Q: What are the two sequences?

A: The target is an HTH MarR-type domain-containing protein from Alphaproteobacteria: MNMRELENIYPSILKTIRSDKKDLTERQKGVLLTVYLMEDLQTVKSLSKHLGVSKAAISRAIDTLESYGFIRRLPDKRDKRSIIVNKTVQGKVYIDNWNESLVNPTNN

The starting binder is an antibody Fv: VH: EVQLVQSGAEVKKPGSSVKVSCKASGGKFSHSIINWVRQAPGQGLEWMGGIAVIFGIINYAQKFQGRVTITADESTSTAYMELSSLRSEDTAVYFCARLMGNPTDLSIIWGQGTMVTVSS VL: QSVLTQPPSASGTPGLRVTISCSGSSSNIGRQDINWYQHLPGTAPKLLIHSDDKRASGVPDRFSGSKSGTSASLAISGLQSEDEADYYCAAFGYSPLSWVFGGGTKLTVL

Predicted structure:
Amino acid sequence: MNMRELENIYPSILKTIRSDKKDLTERQKGVLLTVYLMEDLQTVKSLSKHLGVSKAAISRAIDTLESYGFIRRLPDKRDKRSIIVNKTVQGKVYIDNWNESLVNPTNN
Amino acid sequence: EVQLVQSGAEVKKPGSSVKVSCKASGGKFSHSIINWVRQAPGQGLEWMGGIAVIFGIINYAQKFQGRVTITADESTSTAYMELSSLRSEDTAVYFCARLMGNPTDLSIIWGQGTMVTVSS
Amino acid sequence: QSVLTQPPSASGTPGLRVTISCSGSSSNIGRQDINWYQHLPGTAPKLLIHSDDKRASGVPDRFSGSKSGTSASLAISGLQSEDEADYYCAAFGYSPLSWVFGGGTKLTVL
């Protein structure tokens, strides 16, 4: 079997394990990357729809990411029942570091 | 209100070290990036290094590599910059700067500056 | 040694427009967010523009920023006497952390 795709991501996984970075679940990674990579502002509702998981599950992932400072909840000015999920400077550090580890898996 | 208060002016001899403190108030200290920037008399602004506090991720400007140490103490909300092997050209005002908030609506707060004079 | 090059001085007439340039390389301006700072004697620098072209909170509309290739530009329209200051471009990177300042431009309002 061709393992080329797994061989491409394996060095990045090792780099993460060897670092002091927070261990994020796949759901938490999904929320984080959606907030930072998509142009549209994200809400709990939009994240629930996009990831295909309950709002409760999204809220728990957001709690953890917010405790790490990677995102921040803000009231949605257009709909007071809605919560916007915003970027942070330390989240940008995490995301850009992650992206660099994929581009340069052997470079530190 | 968000503030950064730096330690007072210092006079140092060549070859010694200086450690400047930068105490933050307001906001969550751990959720910030603390940078150190200096300005020598008649010169421009010069970045020395920075720390992403929550991760302990540090980087130094190449010019200062090996002479500068940046640390942060979350329990006191205080960042430190230590510069060793001081020379007369290290005479400058040293600023800390705190980056926080949303990268698309960035907030930068500067300390008042710390004058360090290196003379024999 | 990442270098950002600015003219050492610039001048403008009250009510008119002035532009301050910042030249760099693909490794700084081409890859990193460009910020602009106003520096008045006796004060800490004040952020005017972040993320290449976005005004910081409280900064008047007459300040604008742009970036193209390896060059960035700060424009000040409706120039006022209180705009007389030093202006710095800077490139900020989040990984690795980096913050490179240009040499500064002394703006005189005549």

Q: Where does it sit?

A: Mainly along the target helix spanning V89 to E100, and on loops at G69 and K87. HC and LC mark the binder's heavy and light chains, each numbered sequentially; unmarked residues are the target's. All structures and outcomes here are computed, and real binding may differ.

Q: Does HC I54->G with LC S95->A/L97->N show enhanced affinity over the starting design?

A: No, predicted affinity is comparable, so the start remains the running best. HC 54 leaves Y68, and LC 95 keeps its packing but loses its hydrogen bond to N97. LC 97 loses a faint touch on V93. New hydrogen bonds from HC H31 to the S67 and G69 backbone may compensate.

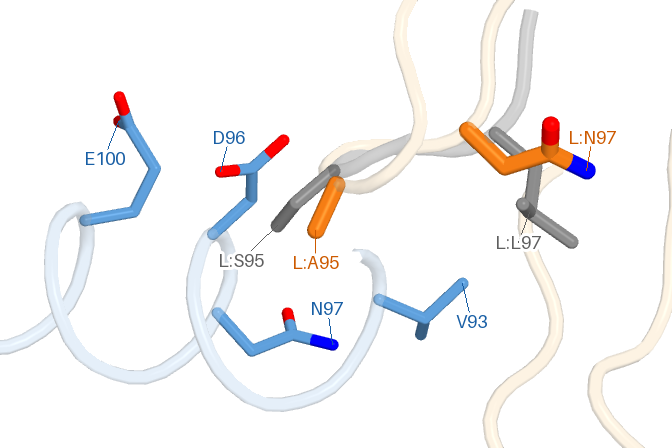
LC S95->A/L97->N near V93, D96, N97 and E100, with old side chains gray, new ones orange and target residues blue. In every panel, a dashed line is a polar contact in that particular model; the text counts only contacts that most of the models share.

Q: What would you expect HC F55->S with LC L97->I to do to binding strength?

A: Probably nothing, so neither is kept. In CDR-H2, serine gives up the ring's packing on F70, Q90, V93 and Y94, while LC I97 settles against V93. The ring appears dispensable, or its loss is offset.

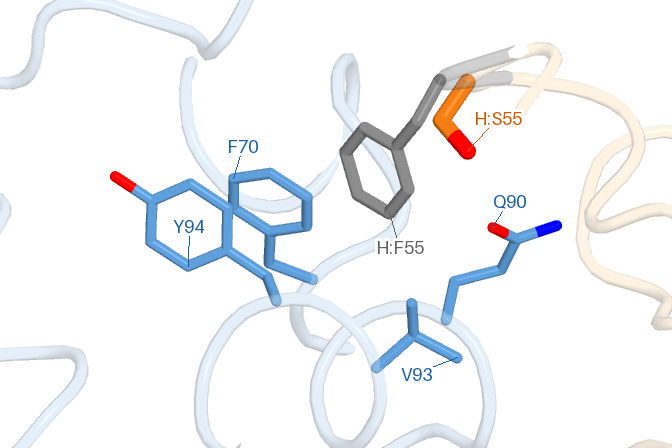
HC F55->S beside F70, Q90, V93 and Y94.

Q: Identify the impact of HC I57->L/T104->D.

A: Predicted binding strength increases, and both edits carry forward. In CDR-H3, HC 104 goes from no stable contact to a salt bridge with K87. That charge pairing is the likelier cause, since HC L57 only grazes V93 and N97.

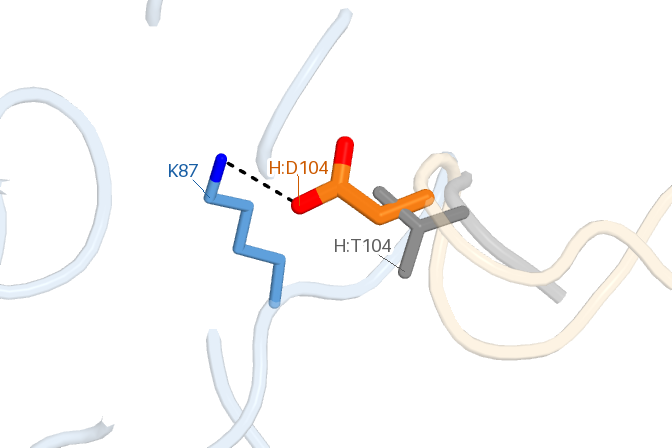
HC T104->D beside K87.

Q: Claim: HC I54->T/N102->D/P103->L makes a better binder than the running best. Agree or disagree?

A: Agree, it is predicted to bind better and becomes the running best. HC 102, previously marginal, now forms a salt bridge with R72 and a hydrogen bond to N86. HC L103 keeps proline's packing from K87 to K92 and adds a backbone hydrogen bond to K87, plausibly because leucine has the amide hydrogen proline lacks. HC 54 trades packing on Q90 for a hydrogen bond, and HC D104 switches from K87 to N86.

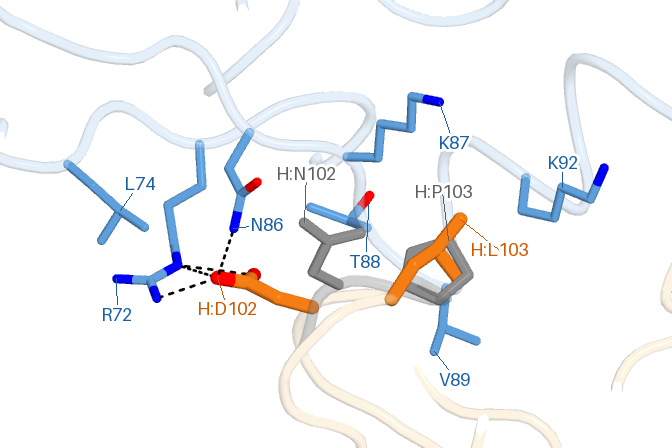
HC N102->D/P103->L among R72, N86, K87, V89 and K92.

Q: Does HC T54->I/L57->I/D102->N confer improved recognition of the target?

A: No, predicted recognition worsens greatly, and these reversions are dropped. Neutral HC N102 loses the bonds to R72 and N86, HC I54 replaces its Q90 hydrogen bond with packing, and HC I57 loosens from N97. The lost charge is a likely cause, though it is not isolated.

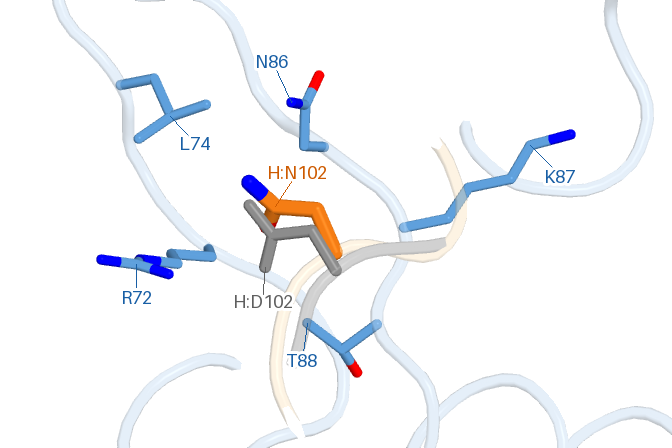
HC D102->N near R72, L74 and N86.

Q: Would HC A52->Y/F55->L with LC S95->K compromise the binder's hold?

A: Yes, the predicted hold is far weaker, so the running best stands. HC L55 packs only on K21 and Y94, and LC K95 loses serine's hydrogen bonds to N97 and E100. Bulky HC Y52 lies against Q90 and V93 and may crowd its neighbours, as HC I33 leaves V93 and HC T54 loses its Q90 bond.

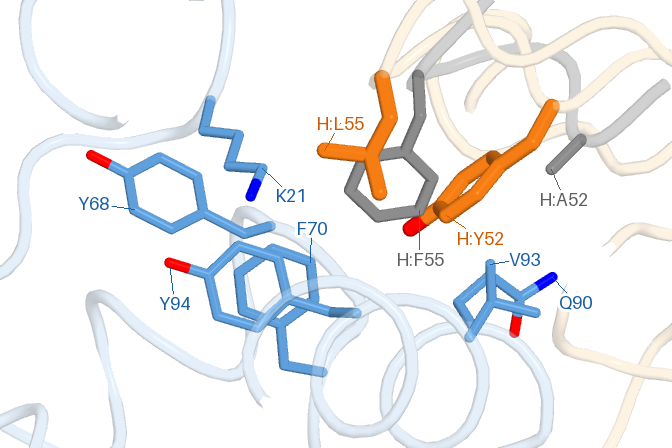
HC A52->Y/F55->L near K21, F70, Q90, V93 and Y94.

Q: Does HC S30->G/D102->Y/L103->F with LC S95->T show enhanced affinity?

A: No, predicted affinity is sharply diminished, and nothing is kept. HC Y102 abandons R72 and N86 for the patch HC L103 occupied, leaving HC F103 off the target. LC T95 loses serine's hydrogen bonds. HC G30 gains a backbone bond to Q90, apparently too little to compensate.

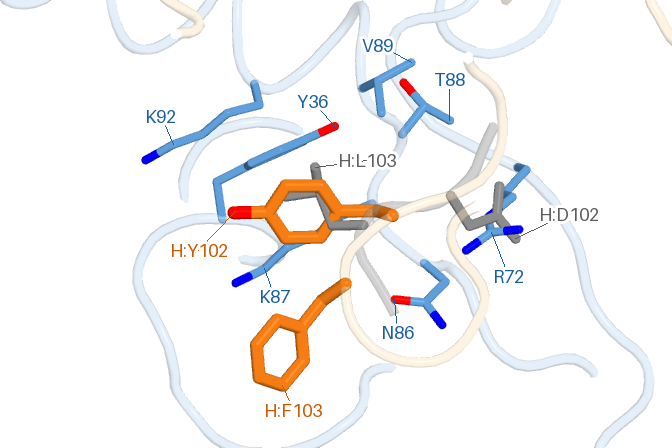
HC D102->Y/L103->F near R72, N86, K87, V89 and K92.

Q: What would you expect from HC L99->M/M100->W with LC P96->K/W99->T?

A: Probably stronger binding, making this the running best. In CDR-L3, LC K96 packs on E100, which proline only brushed; the charges are complementary, though no salt bridge appears. HC 99 still packs on V89, HC 100 still grazes it, and LC 99 stays off the target. The gain may be indirect: HC S30 now bonds to Q90, and HC H31 to the S67 and G69 backbone.

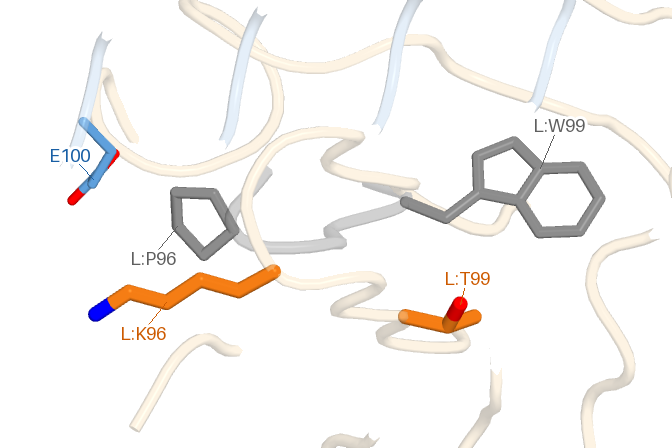
LC P96->K/W99->T with E100.

Q: Identify the impact of HC L106->I with LC G30->A/Q32->L.

A: Predicted binding strength is essentially unaffected, so the running best stays. Isoleucine covers V89 as leucine does, a like-for-like hydrophobic swap. Neither CDR-L1 position holds a contact before or after.

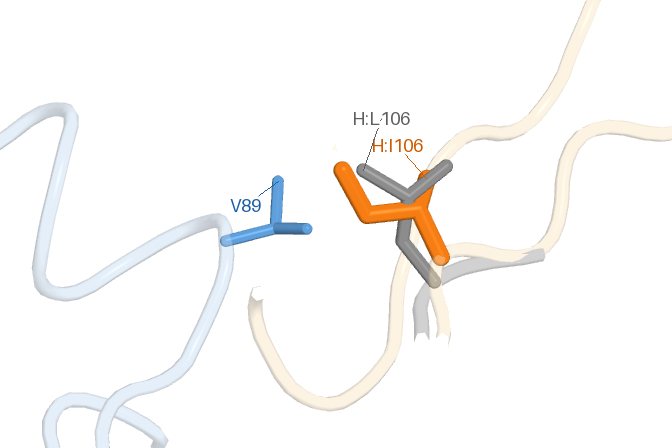
HC L106->I beside V89.

Q: Claim: HC F55->Y/G101->T/L106->K with LC S95->N binds better. Agree or disagree?

A: Disagree; it is predicted to bind far worse and is discarded. Charged HC K106 leaves nonpolar V89, and HC Y55 loses packing on K21, Q90 and N97. HC T101 keeps the backbone bond to V89, and LC N95 keeps its hydrogen bonds. Elsewhere, HC H31 loses its S67 and G69 bonds, and HC K28 approaches the like-charged R72. The blame cannot be assigned to one edit.

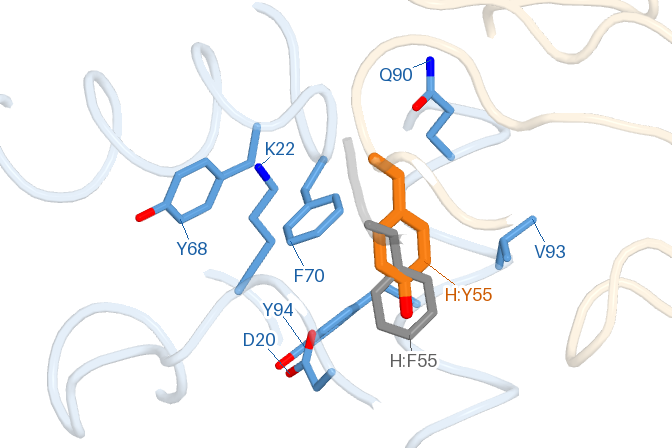
HC F55->Y near Y68, F70, Q90, V93 and Y94.

Q: Does HC S30->R/G101->S/D102->Y with LC L97->D improve recognition?

A: No, predicted recognition is much worse, and the edits are dropped. The variant cannot be placed reliably, so its contacts offer no explanation. Chemically, it removes the acid that pairs with R72 and puts a charge where leucine packed on V93.

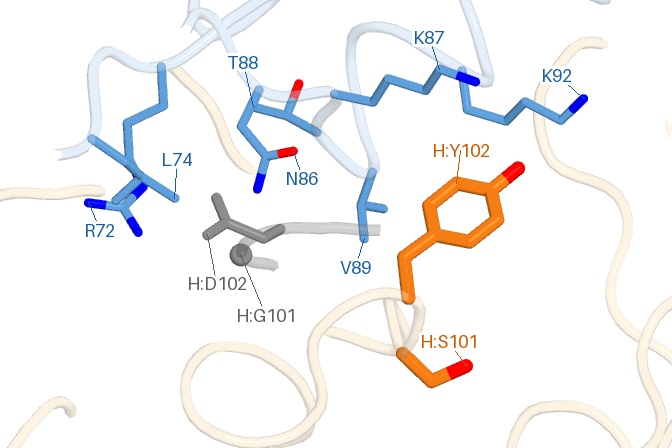
HC G101->S/D102->Y laid onto the earlier design's pose, near R72, N86 and V89.

Q: Would HC S30->T/F55->V/D104->T compromise the hold?

A: Unlikely; the predicted hold stays about the same, as does the running best. HC T30 keeps the backbone bond to Q90. HC V55 still packs on F70, Q90, V93 and Y94, although CDR-H2 loses backbone bonds to Q90. HC D104 was only brushing N86 by now, so it probably had little to lose.

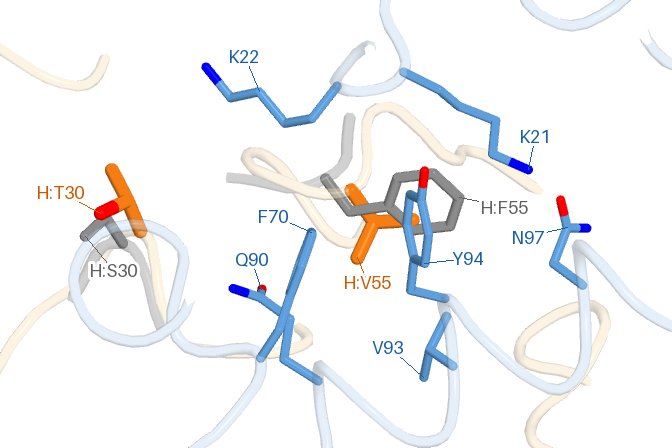
HC S30->T/F55->V near F70, Q90, V93 and Y94.

Q: Does HC F55->I with LC Y94->L/K96->R/L97->F show enhanced affinity?

A: No, predicted affinity is diminished, so none is retained. HC I55 packs much as the tolerated valine does, LC F97 stays on V93, and LC R96 gains a salt bridge with E100. Suspicion therefore falls on LC L94, which loses tyrosine's reach to V89 and D96.

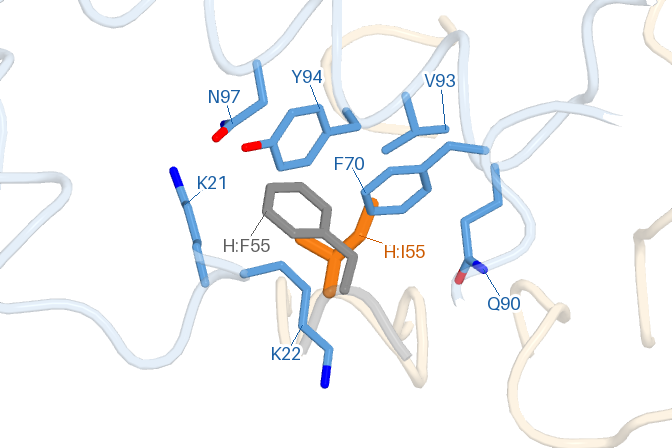
HC F55->I beside F70, Q90, V93 and Y94.

Q: What would LC I29->F/D52->N/L97->P do to binding strength?

A: Probably nothing, and the running best is unchanged. LC 29 and LC 52 stay clear of the target, while proline preserves leucine's nonpolar contact with V93. The hydrogen bonds around Q90 rearrange without evident cost.

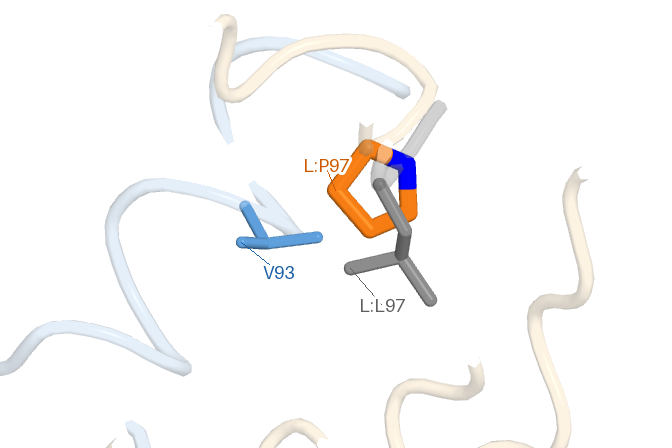
LC L97->P beside V93.

Q: Identify the impact of HC T54->Q/L57->R/G101->N/L106->F.

A: Predicted binding strength decreases greatly, so these are set aside. The pose shifts: HC Q54 bonds to the Y68 backbone instead of Q90, and HC N101 makes new bonds to R72 and K87. However, HC R57 and HC F106 loosen from N97 and V89, and CDR-H1 loses its bonds to S67, G69 and Q90. The larger side chains may not fit the earlier arrangement.

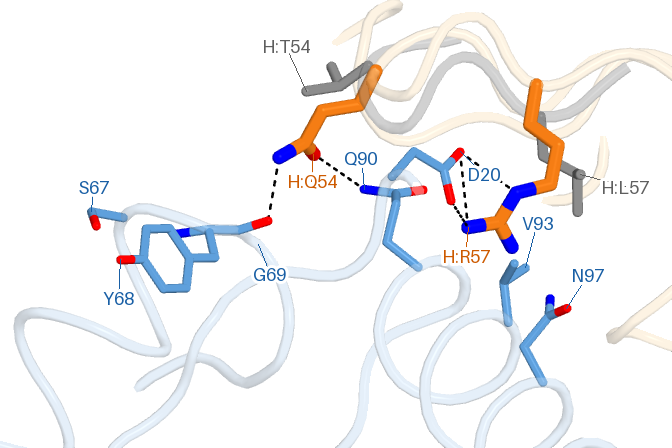
HC T54->Q/L57->R near Y68, Q90, V93 and N97, with the old binder laid onto the new pose.

Q: Which design is best overall?

A: The one carrying HC I54->T/I57->L/L99->M/M100->W/N102->D/P103->L/T104->D and LC P96->K/W99->T. It has a confidently modelled interface and is predicted to bind far better than the start: VH: EVQLVQSGAEVKKPGSSVKVSCKASGGKFSHSIINWVRQAPGQGLEWMGGIAVTFGLINYAQKFQGRVTITADESTSTAYMELSSLRSEDTAVYFCARMWGDLDDLSIIWGQGTMVTVSS VL: QSVLTQPPSASGTPGLRVTISCSGSSSNIGRQDINWYQHLPGTAPKLLIHSDDKRASGVPDRFSGSKSGTSASLAISGLQSEDEADYYCAAFGYSKLSTVFGGGTKLTVL

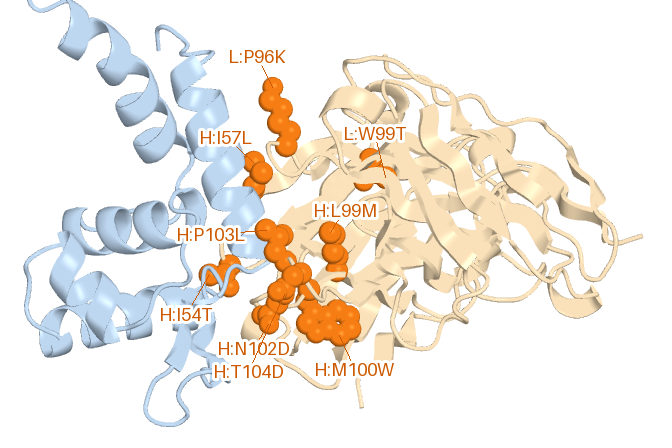
The final complex, target pale blue and binder pale orange, with side chains that differ from the start as orange spheres.

Q: What does this target want from a binder?

A: The predictions favor aspartate at HC 102, facing R72 and N86, flanked by glycine at HC 101 and leucine at HC 103, whose backbones bond to V89 and K87. They favor nonpolar cover for V89 and V93 from HC I33, HC M99, leucine or isoleucine at HC 106, and the ring of LC Y94. Hydrogen bonds complete the interface: CDR-H1 and CDR-H2 around Q90, and LC S95 at N97 and E100, with LC K96 alongside. HC 55 and LC 97 tolerate several side chains.

The predictions argue against removing the HC 102 charge, enlarging HC 101 or HC 52, or placing a charge at HC 106. Each came with other edits, so these are patterns rather than isolated effects.